# Changing a minibinder against ComFB

The surface this binder covers on ComFB, a competence protein from Alicyclobacillus, is mostly helical, with nonpolar side chains lying among polar and charged ones. The binder has 67 residues and meets it with two helices and the loop between them. All structures and binding effects described here are computed predictions, not measurements.

The target, which may be one domain of the protein: MLVNVTELLVRHAMSEMEWRRRLPCDCEQCRDDVMALALNQLSPRYVSTDRGEAYVKAQYMNSQLQMDIVRELAVSLQRVANNPRHTGS

The starting binder: SEEEREEAIKQLEEFLKEMEKEFKENIKEAKEEGFSEEQIELMAPFYKVFVSLNIEIYLDILEELDQ

A model of the two together, with the target as the first chain:
């Protein structure tokens, strides 16, 4: 199976719910909007999962990619917080 | 063994120190790019998630390799 490590790391960061308190809305749409904005600014990193679980896990420990994701999620979270779609603004 | 476990923990601590250094550099770069203080504060929750993830993965890999 082919996976995008960038997407998986973004999804993992968003699985913690502390960031939700920073949004005026705690809905799935806002979460998806934050992830979409961030992913569209990040480079994909595709790997095959048939190389083994340890190999795929080692690809996750990319601290430079993690730092890039931290920055993009912070930008995206603020943009969604300032202009949530469900209010029609 | 206990000695191997202690050495592995020490290596993980060194990795986390380097990761924190990278995070401080990431904050410095964000400020240079014009990030607001509010945006900078939003970086911390995501960084902490990745710290926890790296600890988990590191320990899983060491367990698999020690077997």
């Amino acid at each position: 199976m082919l996976v995008n490590v960038t997407e998986l790391l973004v999804r993992h960061a968003m699985s913690e719910m502390e960031w939700r308190r920073r949004l005026p809305c705690d809905c799935e749409q806002c979460r998806d909007d934050v992830m979409a904005l961030a992913l569209n600014q990040l480079s994909p990193r595709y790997v095959s999962t048939d190389r083994g679980e340890a190999y795929v896990k080692a690809q996750y420990m990319n601290s430079q990619l993690q730092m890039d994701i931290v920055r993009e999620l912070a930008v995206s979270l603020q943009r969604v917080a300032n202009n949530p779609r469900h209010t029609g603004s | 063994s206990e000695e191997e476990r202690e050495e592995a923990i020490k290596q993980l601590e060194e990795f986390l120190k380097e990761m924190e250094k990278e995070f401080k550099e990431n904050i410095k770069e964000a400020k240079e790019e014009g990030f607001s203080e509010e945006q900078i504060e939003l970086m911390a929750p995501f960084y902490k998630v990745f710290v926890s993830l790296n600890i988990e993965i590191y320990l899983d890999i060491l367990e698999e390799l020690d077997q």

Each trial changes the best design so far and is compared with it.

## Trial 1: L42D and F50K

On binder helix 2, L42 touches target R22 and L77, while F50 lies against target L9, A13, Q66, I69 and V70. What do L42D and F50K do?

Predicted binding is far weaker, and both changes are dropped. The binder can no longer be placed reliably. Burying charge against nonpolar surface is a likely cause, though neither change is tested alone.

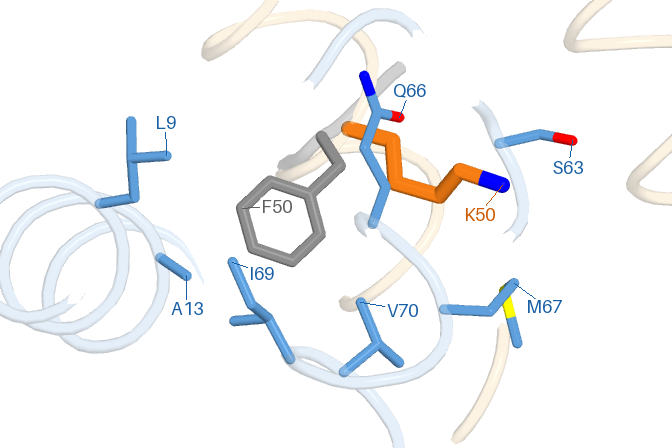
F50K near target L9, A13, Q66, I69 and V70, with the old side chain gray, the new one orange and target residues blue. In every panel, a dashed line is a polar contact in that particular model; only those that persist from model to model count as bonds in the text.

## Trial 2: F46D

F46, on binder helix 2, rests against target A13, M14, W19, V70 and L73. How does F46D fare?

The predicted effect is strongly negative, so F46 stays. No dependable bound arrangement emerges, probably because aspartate must shed water to enter a nonpolar patch that offers little in return.

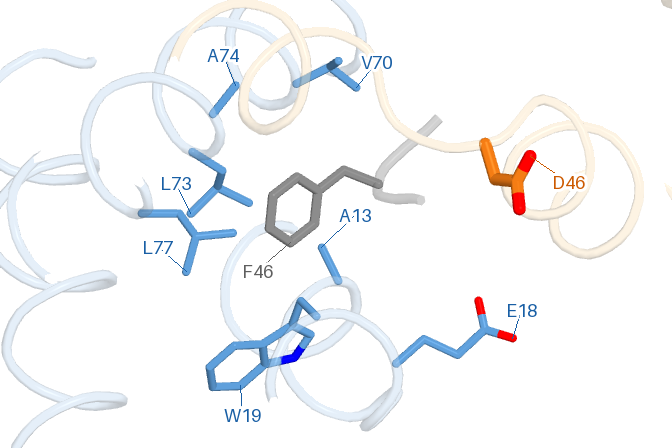
F46D laid onto the earlier design's pose, near target A13, W19, V70 and L73.

## Trial 3: F15W and N54V

Binder F15 on helix 1 and N54 on helix 2 both touch target M61, and N54 hydrogen-bonds to target Q66. What follows from F15W and N54V?

Predicted binding is essentially unchanged, and neither is kept. W15 still meets M61, while V54 only grazes M61 and Q66. The lost hydrogen bond may be worth little, unless the larger ring compensates.

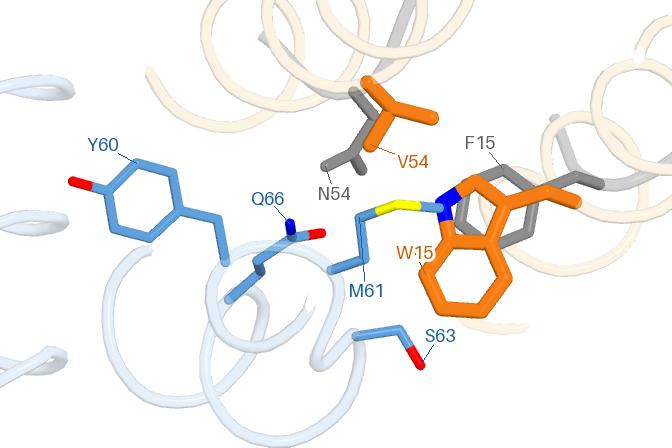
N54V and F15W beside target Y60, M61, S63 and Q66.

## Trial 4: Y47L and L53I

What happens with Y47L and L53I on binder helix 2, where Y47 contacts target M67 and L53 contacts target H12?

The pair comes out behind in the prediction and is set aside. L47 meets target V70 instead, and I53 stays on H12. Elsewhere, binder F50 loses target L9, binder I57 loses target Y60, and binder D60 loses its salt bridge to target K57. The altered shapes may disturb the fit along the helix.

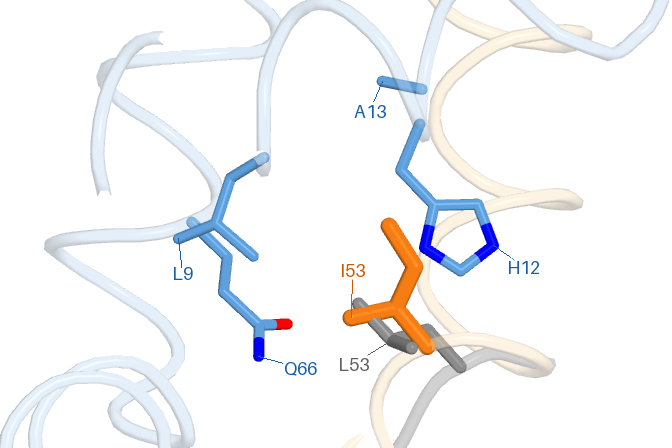
L53I with target L9, H12, A13 and Q66.

## Trial 5: F23P and Y58A

Binder F23 on helix 1 leans on target M67, and Y58 on helix 2 on target M61. What is the effect of F23P with Y58A?

Predicted binding is greatly reduced, and the starting design stands. Neither new residue keeps a stable contact, and the binder shifts, losing contacts with target S63, V75 and Q78 while gaining others, including E18 and W19. Proline may distort helix 1, and alanine removes an aromatic ring; either could be responsible.

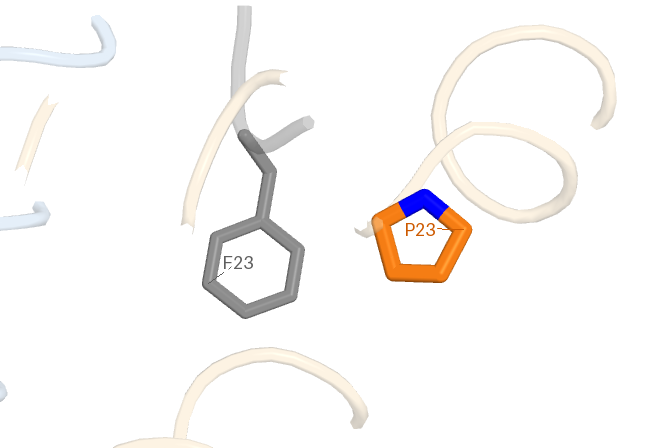
F23P with the old binder laid onto the new pose and no target residue near enough to draw.

## Trial 6: F23W and Q39Y

Binder F23 touches target M67, and Q39 on helix 2 hydrogen-bonds to target Q78. How do F23W and Q39Y compare?

They come out about level in the prediction and are not adopted. W23 remains on M67, while Y39 lies against target A74 and V75 and hydrogen-bonds to the backbone of target R71. Binder F35 loses V75, so gains and losses may cancel.

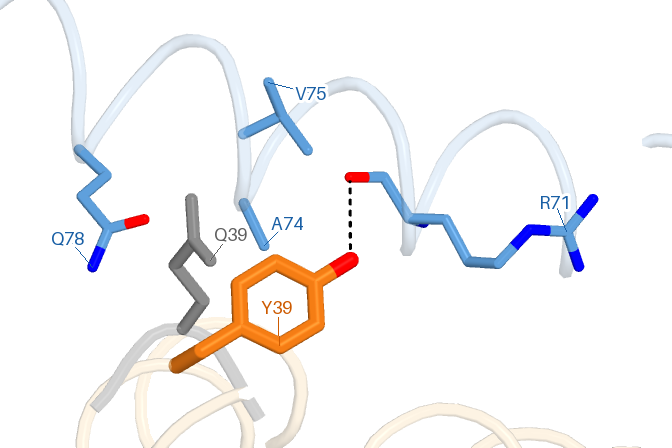
Q39Y among target R71, A74, V75 and Q78.

## Trial 7: F46D and L53T

Binder F46 occupies the patch around target V70 and L73, and L53 meets target H12. What if F46D comes with L53T?

The pair is predicted to impair binding severely and is discarded. The binder has no reliable placement, as with F46D alone, so the aspartate probably suffices to explain it.

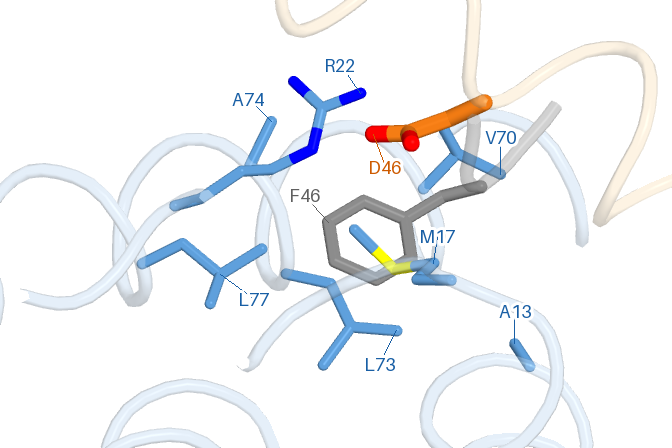
F46D with target A13, M17, R22, V70 and L73.

## Trial 8: E22D and E38D

On binder helix 1, E22 hydrogen-bonds to target S63 and touches M67; E38 on helix 2 has no lasting contact. What comes of E22D and E38D?

Predicted binding stays about the same, and both glutamates remain. D22 keeps the S63 bond without the M67 contact, and D38 just brushes target R22 and Q78. The extra reach of glutamate seems to matter little here.

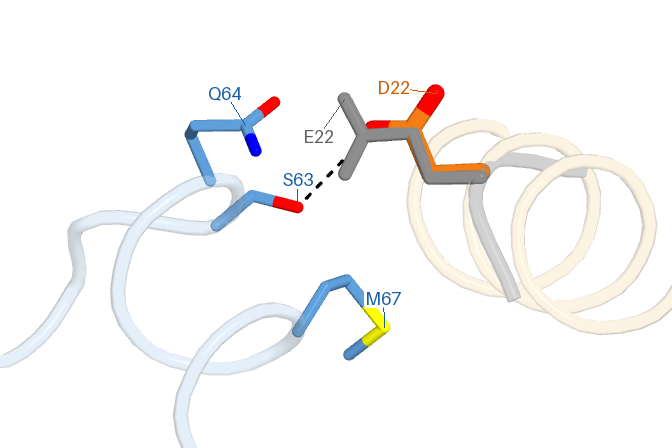
E22D beside target S63, Q64 and M67.

## Trial 9: P45E

P45 sits in binder helix 2 without a consistent target contact. What does P45E do?

Predicted binding is stronger, and P45E is carried forward. E45 forms salt bridges with target R21 and R22 and touches target M17, which binder F46 and V49 now also reach. Pairing an acid with these arginines probably helps, and removing a proline may also favor the helix.

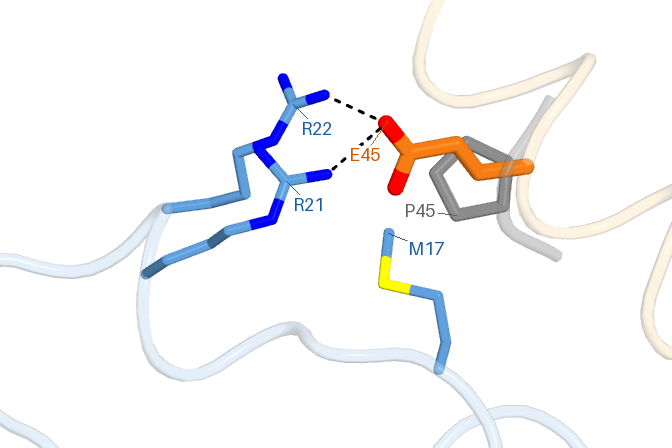
P45E with target M17, R21 and R22.

## Trial 10: F15L

In the best design so far, binder F15 contacts target M61 and S63. How does F15L fare?

The predicted effect is neutral, so F15 stays. Leucine only skims those residues, and binder M19 and N26 lose their packing against target M67. A ring at position 15 appears to contribute little.

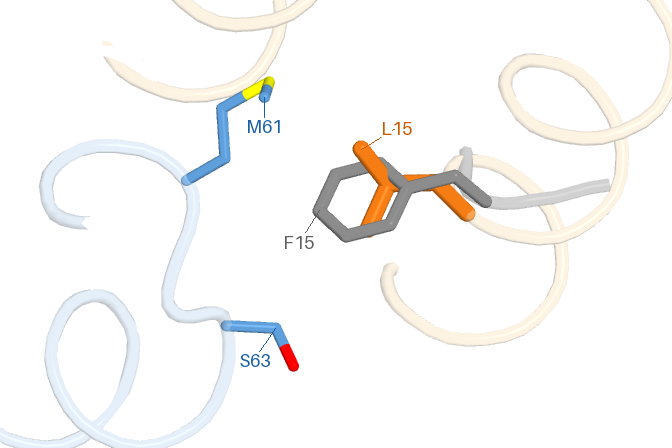
F15L next to target M61 and S63.

## Trial 11: F35W and L42N

F35 in the binder's loop touches target R71 and V75, and binder L42 touches target R22, A74 and L77. What results from F35W and L42N?

Predicted binding is about unchanged, and neither is retained. W35 keeps the same partners. N42 still meets A74 and L77 and hydrogen-bonds to R22 and the A74 backbone, which suggests that this site can accommodate a neutral polar group.

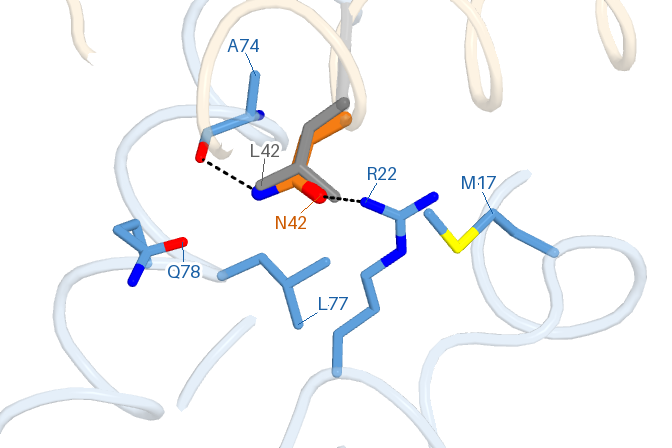
L42N among target R22, A74, L77 and Q78.

## Trial 12: E22Q and F46V

Binder E22 hydrogen-bonds to target S63, and binder F46 now contacts target A13, M14, M17, V70, L73 and L77. What do E22Q and F46V bring?

The pair comes out ahead in the prediction, and both join P45E. Q22 keeps the S63 bond and adds contact with target M67, while V46 touches M17, V70 and L73. New hydrogen bonds link binder N26 and E45 to the target backbone at M67 and E18, respectively. A smaller nonpolar residue may let the binder settle better, but the credit cannot be divided between the changes.

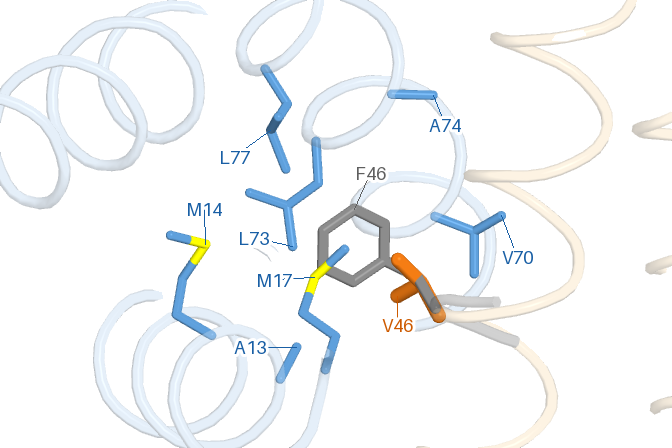
F46V with target A13, M14, M17, V70, L73 and L77.

## Trial 13: K17A and K48S

Neither K17 on binder helix 1 nor K48 on helix 2 holds a target contact. What happens with K17A and K48S?

Predicted binding is much the same, and the lysines stay. The new residues do not engage the target either, which probably explains the result.

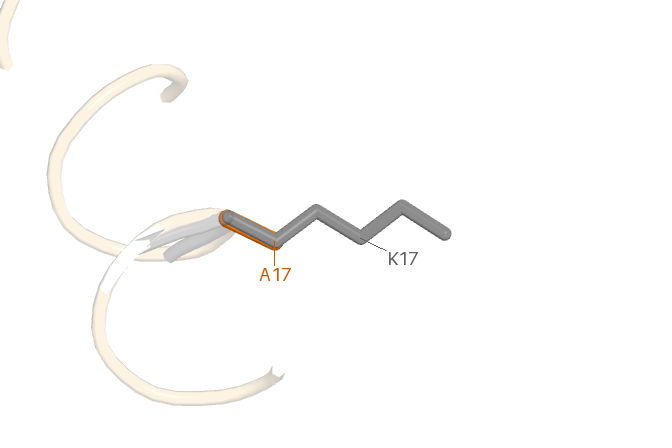
K17A, with no target residue close enough to show.

## Trial 14: F50L and I57V

Binder F50 spans target L9, A13, Q66, I69 and V70, and I57, farther along helix 2, meets target K57, Y60 and M61. How do F50L and I57V fare?

Predicted binding is reduced, and both are dropped. V57 keeps its partners, but L50 retains only Q66. Lost nonpolar contact at position 50 is the likelier cause, although the trial does not isolate it.

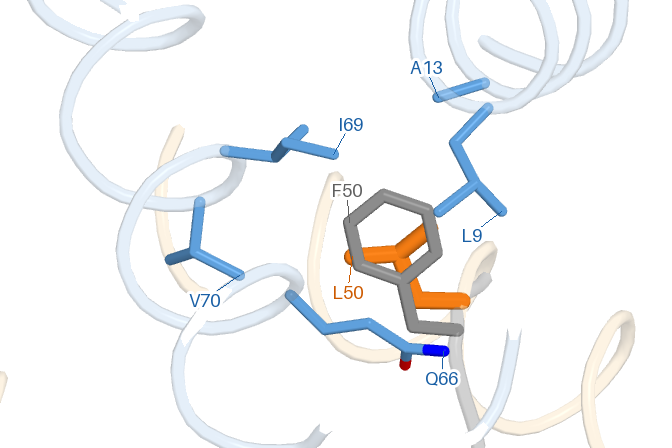
F50L with target L9, A13, Q66, I69 and V70.

## Trial 15: A30L and Y47W

A30 on binder helix 1 grazes target R71, and binder Y47 rests on target M67. What follows from A30L and Y47W?

The variant comes out far behind in the prediction and is not kept. L30 still grazes R71, and W47 still meets M67. Binder M19 and N26 lose contacts with M67, and binder F35 with R71. Crowding is possible, but the contacts do not explain so large an effect.

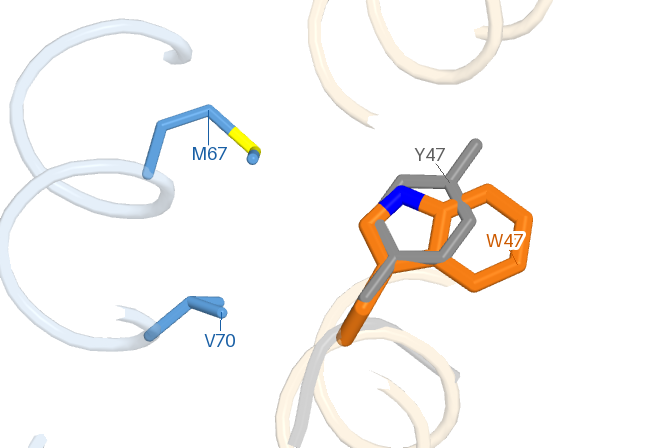
Y47W beside target M67 and V70.

## Trial 16: A30E and F50K

With binder A30 just reaching target R71, and F50 covering the patch around target A13 and I69, what do A30E and F50K do?

The predicted effect is strongly negative, and neither is kept. No trustworthy placement is found, as in trial 1. The shared F50K points to a cost of burying lysine, though it has a companion change each time.

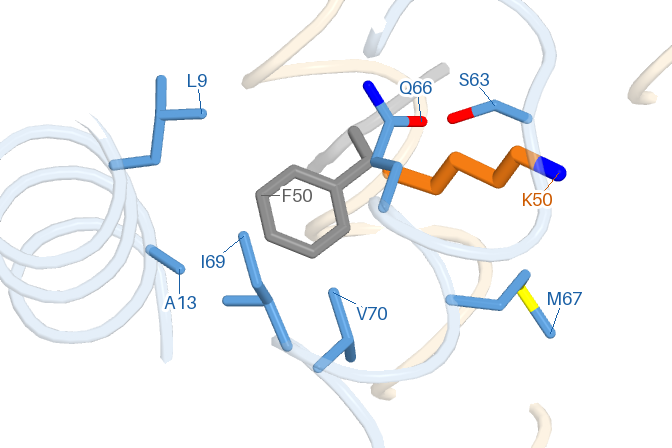
F50K among target L9, A13, Q66, I69 and V70.

## Trial 17: L53G

Binder L53 lies against target H12. What is the effect of L53G?

The change is predicted to impair binding, so L53 stays. Glycine scarcely reaches H12, and its flexibility may also loosen helix 2.

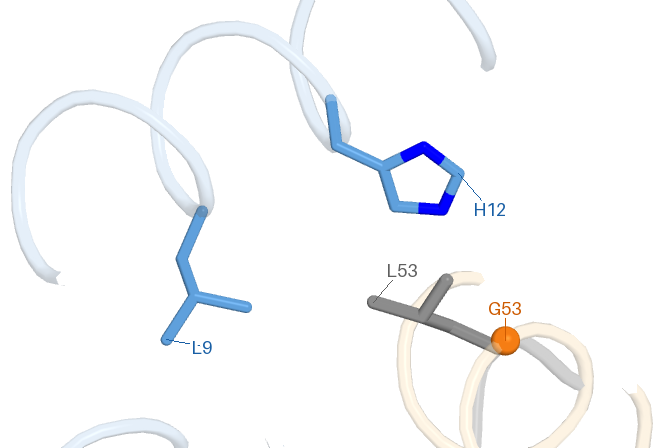
L53G near target L9 and H12.

## Trial 18: N26L and L42V

N26 on binder helix 1 hydrogen-bonds to the backbone of target M67, and binder L42 touches target R22, A74 and L77. What comes of N26L and L42V?

Predicted binding is improved, and both are carried forward. L26 trades the hydrogen bond for packing against target M67, V70 and R71. V42 keeps the same partners, and binder M43 gains target A74. Broader nonpolar contact at position 26 is a plausible reason, but L42V may contribute.

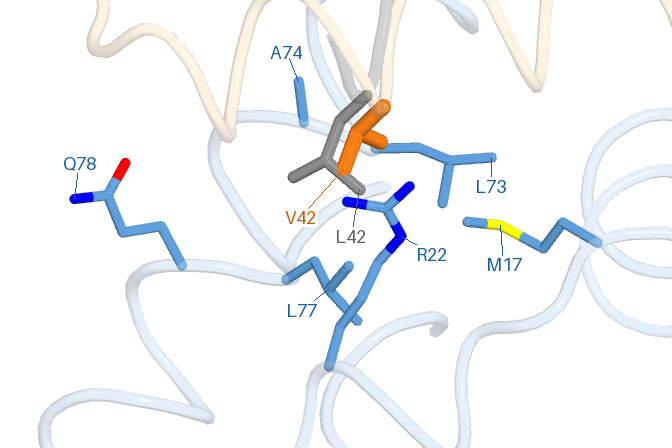
L42V with target R22, L73, A74 and L77.

## The resulting design

The overall best design carries E22Q, N26L, L42V, P45E and F46V, and its predicted binding is far stronger than that of the start.

Its sequence: SEEEREEAIKQLEEFLKEMEKQFKELIKEAKEEGFSEEQIEVMAEVYKVFVSLNIEIYLDILEELDQ

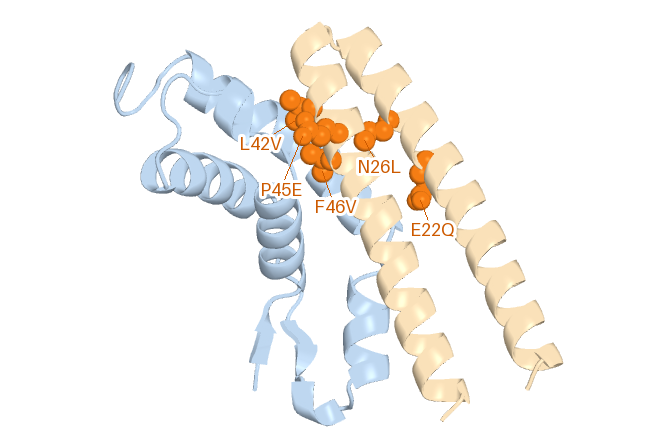
The whole final complex, with the target pale blue, the binder pale orange and side chains that differ from the start as orange spheres.

## What does this target want from a binder?

The predictions favor a nonpolar center on binder helix 2. Phenylalanine at position 50 covers target L9, A13, I69 and V70, which leucine fails to do. Position 46 suits a nonpolar side chain against target M17, V70 and L73, and valine is large enough. Alongside, the favored design has Y47 on target M67, L53 on target H12 and, from helix 1, L26 across target M67, V70 and R71.

Around that center, they favor glutamate at binder position 45, near target R21 and R22, and accept several hydrogen-bonding side chains at position 22, facing target S63. Binder positions 15, 35 and 42 tolerate some variety.

The predictions argue against aspartate at position 46 and glycine at 53. On the less certain evidence of paired changes, they also disfavor lysine at 50, leucine or tryptophan at 47, and proline at 23 combined with alanine at 58.